# Changes to a minibinder against a DUF4258 domain-containing protein

The target is a DUF4258 domain-containing protein from an unclassified Methanospirillum.

Target sequence: MITWNISRKDGLDILHSGEIIESYPEDLPYPSYLIVGYSHRRPLHVVMSCAKEICTIYIVTAYEPDKLKWDENFRRRI

Starting binder: QPPYYQFAIHVFRVGKDGSVEAKRSLYLKGASPSGEPPPREVRVAILKALHNRDYEKVKAVVKSYVPDFEPEEEEEQ

Backbone model:
Amino acid sequence: MITWNISRKDGLDILHSGEIIESYPEDLPYPSYLIVGYSHRRPLHVVMSCAKEICTIYIVTAYEPDKLKWDENFRRRI
Amino acid sequence: QPPYYQFAIHVFRVGKDGSVEAKRSLYLKGASPSGEPPPREVRVAILKALHNRDYEKVKAVVKSYVPDFEPEEEEEQ
Repeated sequence: MITWNISRKDGLDILHSGEIIESYPEDLPYPSYLIVGYSHRRPLHVVMSCAKEICTIYIVTAYEPDKLKWDENFRRRI
Repeated sequence: QPPYYQFAIHVFRVGKDGSVEAKRSLYLKGASPSGEPPPREVRVAILKALHNRDYEKVKAVVKSYVPDFEPEEEEEQ
């Protein structure tokens, strides 16, 4: 069985131990943040937002960052 | 054939005891995820639809952003 999915566990790993590298304070209905981290030995980017009043975390998008668009640590745009 | 970049959307509920429960996931296969965050318009459209629990709208927004995708969904337990 082979999967290329960015799983629920991958998302949670990044939320737990990743680093915020961009902030989107004007996103609606809540601000969003771009987080970088590693899961299963691959770099991942997660855009997350939090609706605290309903105890809910949204991963709005999660993807592998493009090495042609980001520096060697996937933290800064080229 | 190039490898498919994966694109995922997840909704988690955090319990009072700190437990995390996955409520909904959308997995996308396709050639088009850009390897960078989507523009604000797309982020906001997805977030509003997720907040309204309008998952058909989420899929519609994602399809306009990643037109060649075929969605796979995963619901809570």

Every structure and outcome here comes from computation, and no affinity has been measured.

## Trial 1: Phe7→Tyr/Phe12→Met/Glu75→Asp

In the starting binder, our first template, Phe7 rests on target Thr61, Phe12 on target Arg8, Leu12, Leu15 and Ile59, and Glu75 hydrogen-bonds through its backbone to target Arg8. With the three changes, predicted affinity is lower, so the template stays. Tyr7 keeps its contact, but Met12 loses target Arg8 and Leu15, and Asp75 only grazes that arginine. Poorer filling of the hydrophobic patch may contribute.

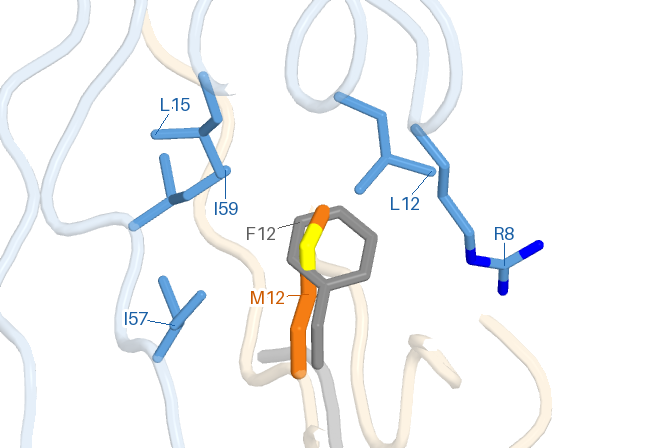
Phe12→Met near target Leu12, Leu15 and Ile59, with the old side chain gray, the new one orange and target residues blue. These views use one predicted model apiece and draw its polar contacts as dashes; the discussion ignores those that don't recur across predictions.

## Trial 2: Gln6→Thr/Ser25→Glu/Arg43→Met

Binder Gln6 touches target Trp4, Ser25 hydrogen-bonds to target Arg8, and Arg43 lies against target Tyr24 while pairing with Asp27. The set is predicted to be strongly deleterious. Those contacts vanish, Met43 moves onto target Val47, Val60 and Thr61, and binder Ala8 loses its backbone bond to target Ala62. The new packing probably cannot repay the lost polar interactions.

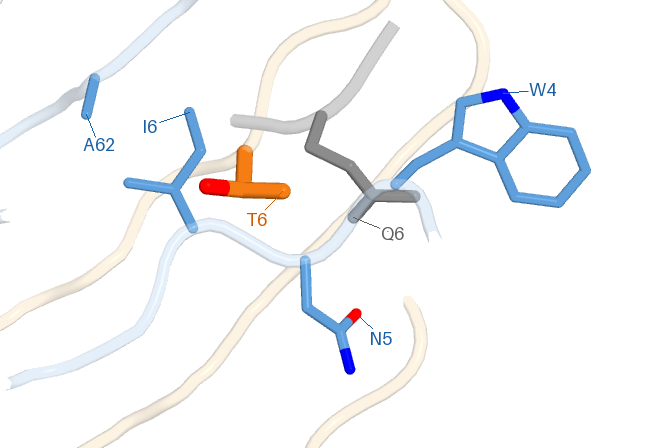
Gln6→Thr with target Trp4, Asn5, Ile6 and Ala62.

## Trial 3: Ile9→Ser/Tyr27→Phe/Glu76→Asp

Binder Ile9 brushes target Ile59 and Val60, Tyr27 contacts target Asn5 and Ile6, and Glu76 skims target Arg8. This variant is a poorer predicted binder. Ser9 gains a backbone bond and Asp76 a salt bridge, but Phe27 leaves target Ile6 and the bond to target Ala62 shifts from binder Ala8 to Gln6. Serine may support the strand less well than isoleucine.

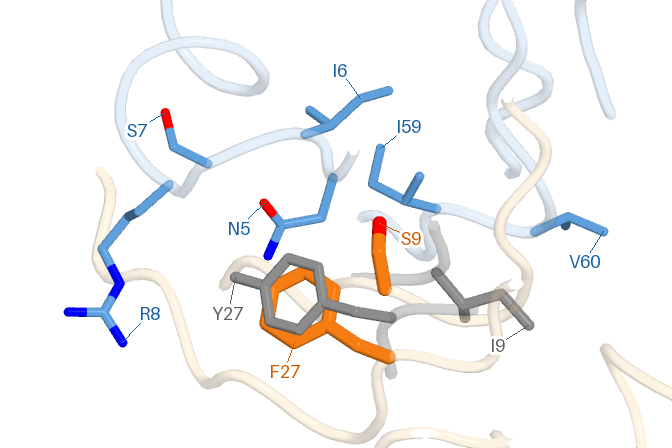
Tyr27→Phe and Ile9→Ser with target Asn5, Ile6, Ile59 and Val60.

## Trial 4: His10→Phe/Leu47→Met

Binder His10 hydrogen-bonds to the backbone of target Ile6 and Ser7, while Leu47 nestles among target Leu28, Pro29, Tyr30, Ser49, Tyr58 and Val60. The pair is computed to be unfavorable. Phe10 occupies the same site without those hydrogen bonds, and Met47 reaches only target Asp27, Ser32 and Val60. Either change could be responsible.

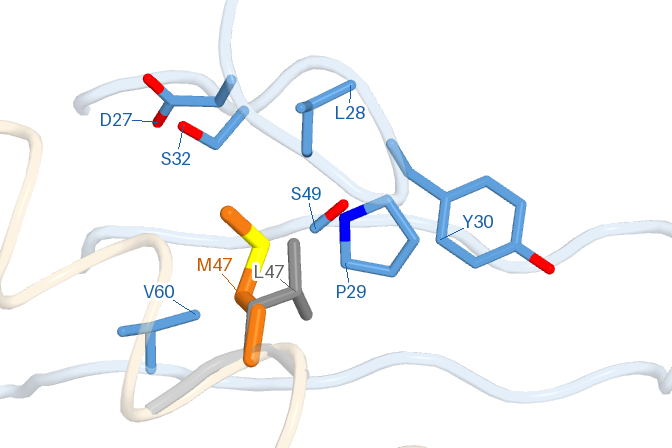
Leu47→Met among target Asp27, Leu28, Ser32 and Val60.

## Trial 5: Ala22→Asp/Glu72→Gln

Binder Ala22 sits against target Arg8, and Glu72 scarcely reaches target Asn5. Together the changes are predicted to impair binding. Neither new residue holds a lasting contact, so Asp22 forms no salt bridge with the arginine. A small nonpolar group may fit there better.

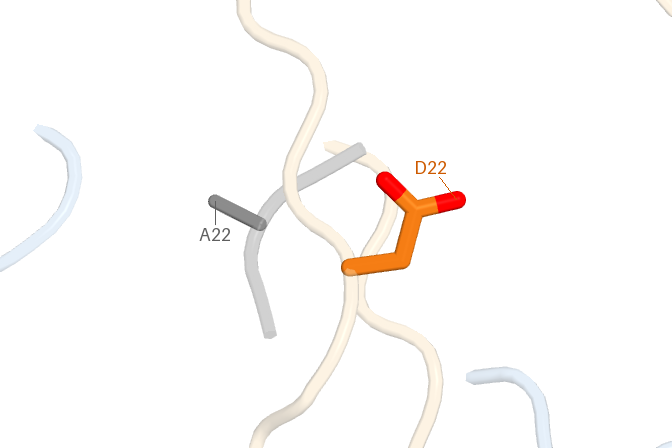
Ala22→Asp, with the old binder overlaid on the new pose and no target residue near enough to draw.

## Trial 6: Phe7→Val/His10→Asp

Binder Phe7 covers target Thr61, and His10 lies against target Ser7, Arg8 and Ile59, pairing backbones with the last. Predicted affinity is lower after the swap. Both new residues make only glancing contact, and backbone bonds to target Ile59 and Ala62 disappear, suggesting that the strand loosens.

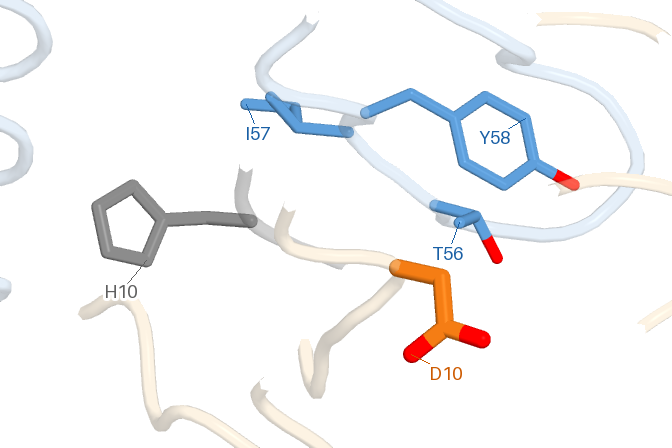
His10→Asp near target Thr56, Ile57 and Tyr58, with the old binder overlaid on the new pose.

## Trial 7: His10→Phe/Ser34→Ile

Binder His10, beside target Ser7, Arg8 and Ile59, now changes along with loop residue Ser34, whose backbone bonds to target Lys69. The combination is predicted to be beneficial and becomes the template. Phe10 preserves the packing and strand pairing, Ile34 meets target Tyr63, and binder Ile9 settles on target Val60. Added nonpolar contact plausibly helps, though Phe10 was also present in trial 4 and cannot take sole credit.

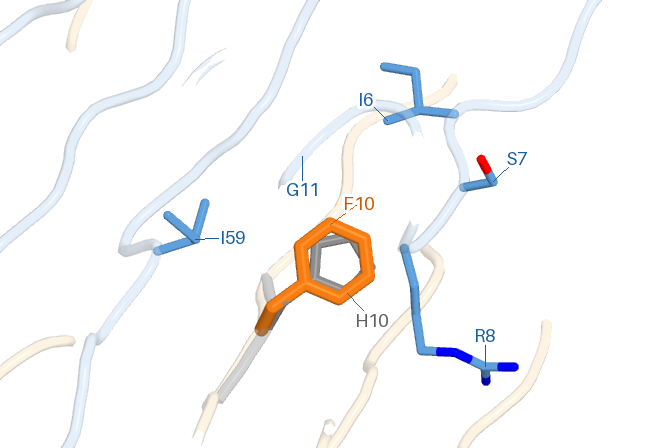
His10→Phe beside target Ser7, Arg8 and Ile59.

## Trial 8: Tyr27→Thr/Pro33→Lys

In this template, Tyr27 only skirts target Ile6, Ser7 and Arg8, and Pro33 has no stable partner. The changes are predicted to be neutral and are not kept. Thr27 remains peripheral, and Lys33 reaches target Asp66 without a salt bridge, perhaps too little to matter.

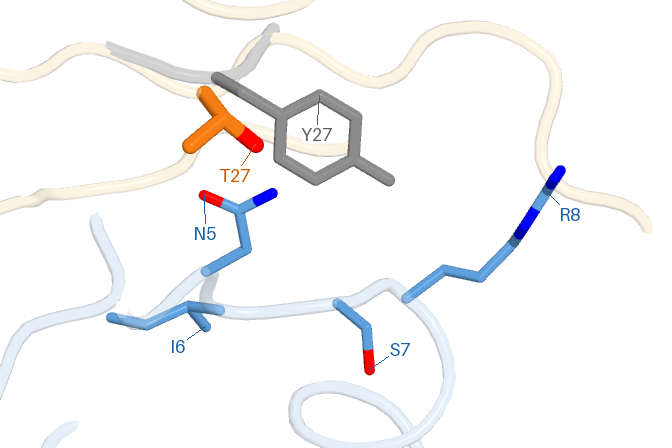
Tyr27→Thr near target Asn5, Ile6, Ser7 and Arg8.

## Trial 9: Phe12→Val/Arg13→Tyr/Glu36→Arg

Binder Phe12 fills the patch around target Leu12 and Leu15, Arg13 touches target Cys55, and Glu36 forms salt bridges with target Lys69 and Arg77. The result is a much poorer predicted binder. Val12 falls short of target Arg8 and Leu15, Tyr13 hardly engages, and Arg36 puts positive charge beside target Lys69. Repulsion and lost packing probably add up.

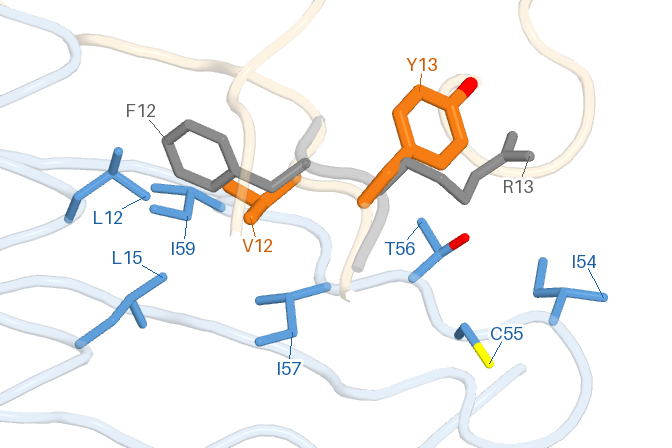
Phe12→Val and Arg13→Tyr with target Leu12, Leu15, Cys55 and Ile57.

## Trial 10: Pro3→Leu/Ala8→Leu/Ile34→Lys

Binder Pro3 has no regular contact, Ala8 touches target Ile6 and pairs with the Ala62 backbone, and Ile34 leans on target Tyr63. These changes are computed to be unfavorable. Leu3 adds little, Leu8 loses the backbone bond, and Lys34 trades the tyrosine for a backbone bond to target Lys69. Bulk at position 8 may pry the strands apart.

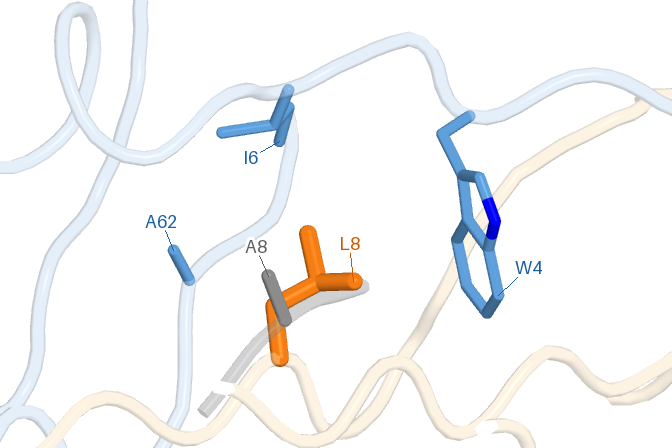
Ala8→Leu with target Trp4, Ile6 and Ala62.

## Trial 11: Val14→Ile/Leu47→Met

Binder Val14 pairs with the backbone of target Cys55 and touches Ile57, while binder Leu47 spans target Leu28, Pro29, Ser49, Tyr58 and Val60. Predicted affinity is essentially unchanged, and the template stands. Ile14 reproduces the valine's contacts, and Met47 touches target Asp27 and Val60. Both sites seem to tolerate a similar hydrophobic residue.

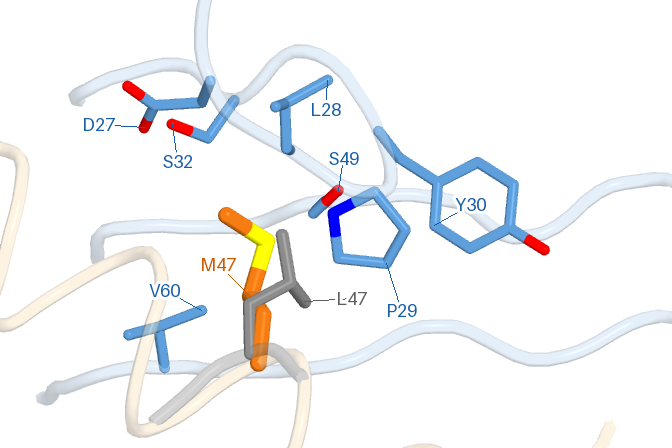
Leu47→Met near target Asp27, Pro29, Ser49 and Val60.

## Trial 12: Ala8→Trp/Phe10→Leu/Glu75→Leu

Binder Ala8 and Phe10 make backbone bonds to target Ala62 and Ile59, respectively, and Glu75 pairs with target Arg8. Replacing them is predicted to be deleterious. Trp8 lies on target Val60 and Thr61, Leu10 is nearly disengaged, and both backbone bonds and the salt bridge are gone. Disturbed strand pairing is again a likely cause.

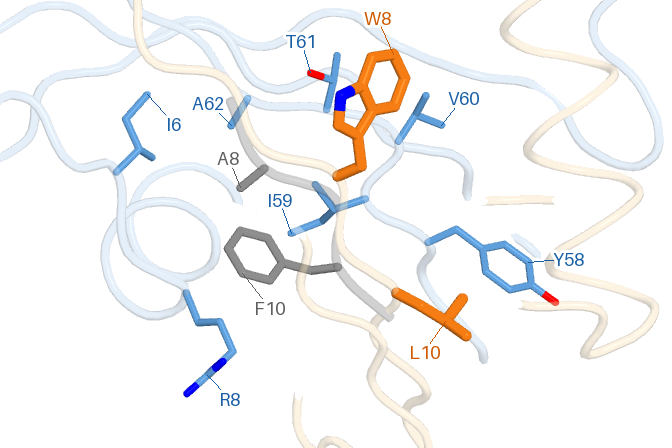
Phe10→Leu and Ala8→Trp along target Ile59, Val60, Thr61 and Ala62.

## Trial 13: Phe12→Glu/Pro37→Phe/Leu50→Glu

Binder Phe12 covers target Leu12, Leu15 and Ile59; Pro37 tucks among target Tyr24, Leu34, Trp70 and Arg77; and Leu50 meets target Tyr58. Predicted affinity is far lower. The binder cannot be placed reliably, so there are no new contacts to interpret. Charging two hydrophobic contacts while enlarging the proline is presumably too disruptive.

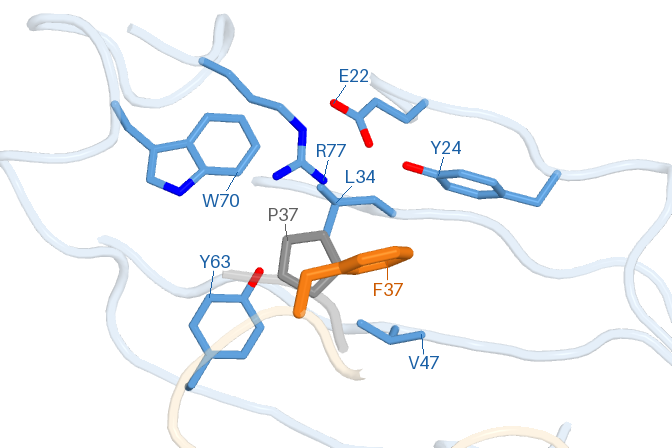
Pro37→Phe with target Tyr24, Leu34, Trp70 and Arg77.

## Trial 14: Gln6→Tyr/Val20→Leu/Pro33→Lys

Binder Gln6 touches target Asn5 and bonds to the Ile6 backbone, Val20 contacts target Leu12, and Pro33 lacks a partner. This set is predicted to improve binding and becomes the template. Tyr6 lies across target Asn5 and Ile6, Leu20 spans target Leu12 and Ile57, and Lys33 forms a salt bridge with target Asp66. All may help, although Lys33 brought no evident gain in trial 8.

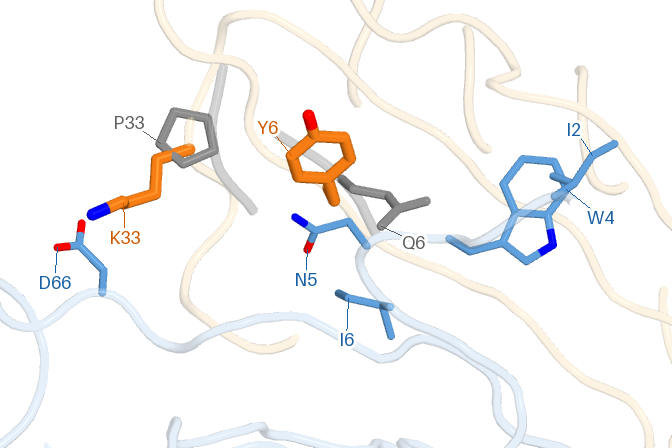
Gln6→Tyr and Pro33→Lys with target Asn5, Ile6 and Asp66.

## Trial 15: Val14→Ile/Tyr27→Thr

Binder Val14 now contacts target Cys55 and Ile57, and Tyr27 rests on target Trp4 and Ile6. The pair is computed to be neutral and is not adopted. Ile14 keeps the same partners, while Thr27 exchanges ring packing for a hydrogen bond to the target Ile6 backbone, apparently an even trade.

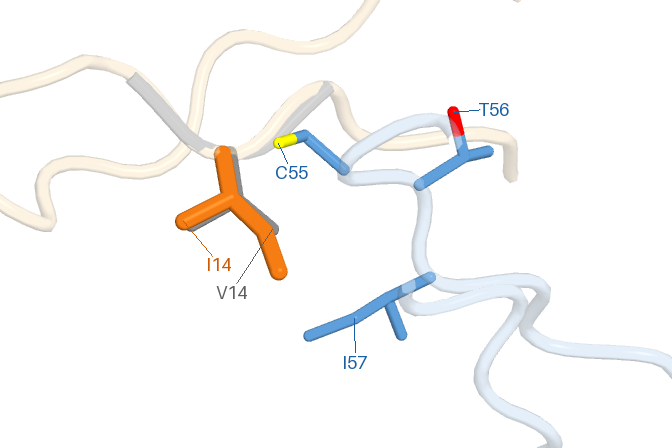
Val14→Ile beside target Cys55, Thr56 and Ile57.

## Trial 16: Tyr27→Thr/Leu47→Met

Binder Tyr27, on target Trp4 and Ile6, changes together with Leu47, which sits between the target's Leu28 loop and Val60 strand. Predicted affinity holds level, leaving the template in place. Thr27 repeats its hydrogen bond, and Met47 loses target Tyr58 but adds Asp27 and Tyr30. Flexible methionine seems to fill the site comparably.

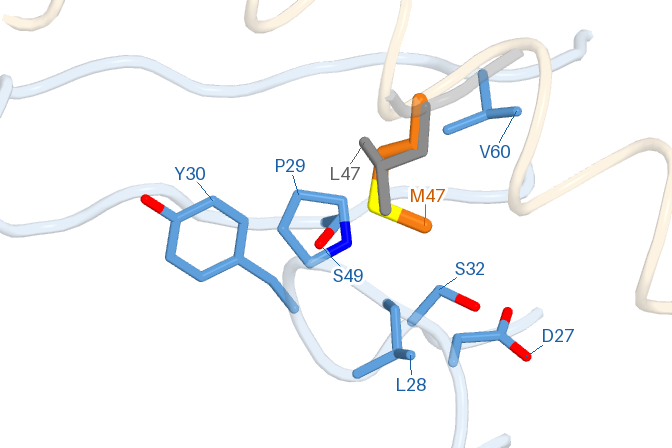
Leu47→Met among target Asp27, Leu28, Tyr30 and Val60.

## Trial 17: Val14→Ile/Tyr27→Thr/Leu47→Met

Here binder Val14 starts on target Cys55 and Ile57, Tyr27 on target Trp4 and Ile6, and Leu47 around target Leu28 and Val60. Combining the changes is predicted to be neutral, and none is retained. The new residues sit much as they do in the preceding two trials, while binder Lys33 loses its salt bridge. That bridge may therefore be dispensable.

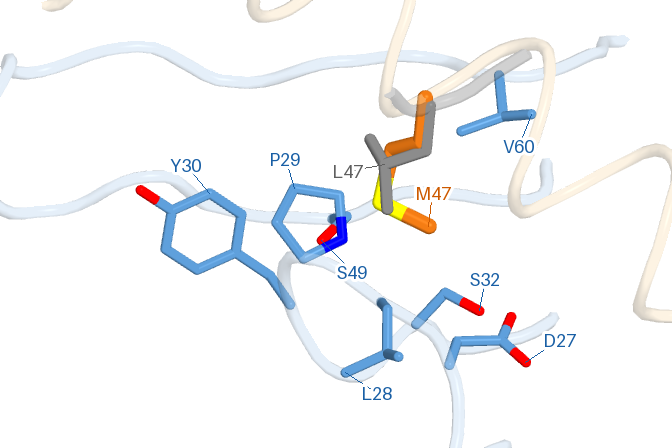
Leu47→Met with target Leu28, Pro29, Tyr30 and Ser49.

## Trial 18: Val14→His/Tyr27→Asp

Binder Val14 holds the backbone of target Cys55 and covers Ile57, while Tyr27 covers target Trp4 and Ile6. The changes are computed to be highly unfavorable. His14 loses both the backbone bond and the isoleucine, and Asp27 turns to pair with target Arg8. One salt bridge probably cannot offset a frayed strand end and lost packing.

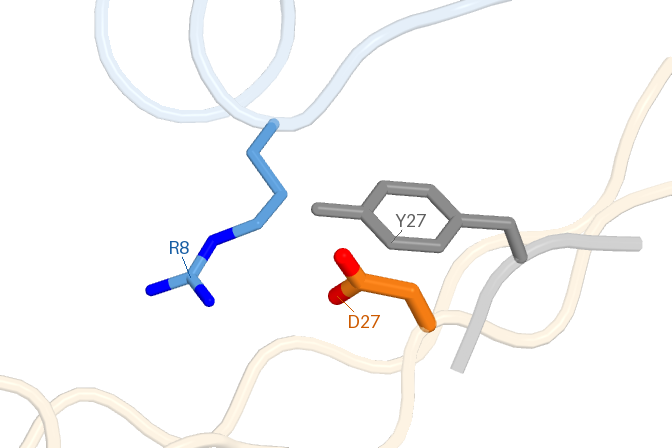
Tyr27→Asp near target Arg8, with the old binder overlaid on the new pose.

## Trial 19: Ile9→His/Glu36→Arg

Binder Ile9 touches target Val60, and Glu36 bridges target Lys69 and Arg77. This pair is predicted to impair binding severely. His9 replaces packing with a hydrogen bond to the target Val60 backbone, and Arg36 loses both salt bridges and sits near target Lys69. The resemblance to trial 9 implicates the charge reversal, though neither trial isolates it.

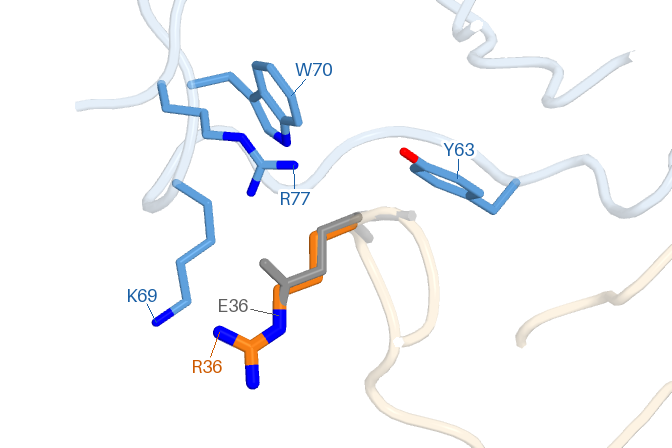
Glu36→Arg with target Tyr63, Lys69, Trp70 and Arg77.

## The resulting design and what the target favors

The best design is the template from trial 14, carrying Gln6→Tyr/His10→Phe/Val20→Leu/Pro33→Lys/Ser34→Ile. Its interface is confidently modelled, and its predicted affinity is far higher than that of the starting binder.

Final binder: QPPYYYFAIFVFRVGKDGSLEAKRSLYLKGASKIGEPPPREVRVAILKALHNRDYEKVKAVVKSYVPDFEPEEEEEQ

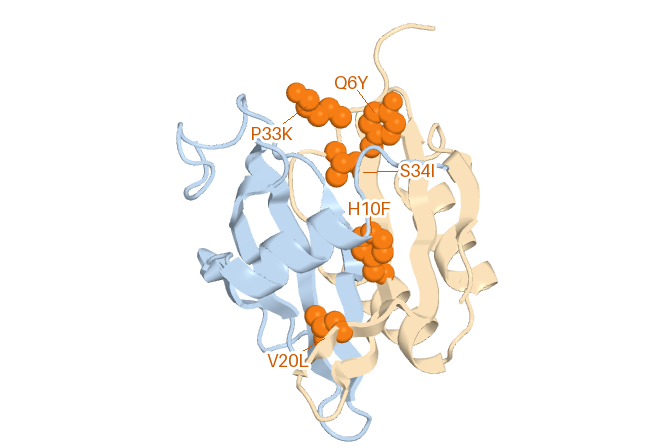
The final complex, with the target pale blue, the binder pale orange and side chains that differ from the start as orange spheres.

The predictions favor a binder strand whose residues 8, 10, 12 and 14 pair with the backbone of target Ala62, Ile59, Ile57 and Cys55. The preferred pattern is a small residue at 8, aromatic rings at 10 and 12, and valine or isoleucine at 14. Binder Tyr6, Ile9 and Leu20 extend the packing around it.

In the binder's loop, the models favor an acid at 36 facing target Lys69 and Arg77, and a compact proline at 37 beside target Trp70. On its helix, they favor keeping Arg43 paired with target Asp27, leucine or, in the later templates, methionine at 47, and a nonpolar residue at 50 against target Tyr58. Binder position 27 accepts tyrosine or threonine.

The predictions argue against positive charge at binder position 36, acids at 10, 12, 22 or 50, bulk at 8, and polar replacements at 9 or 14. Because every trial combines changes, these preferences remain inferences, and they are firmest where the same loss recurs: broken strand pairing and reversed charge beside target Lys69.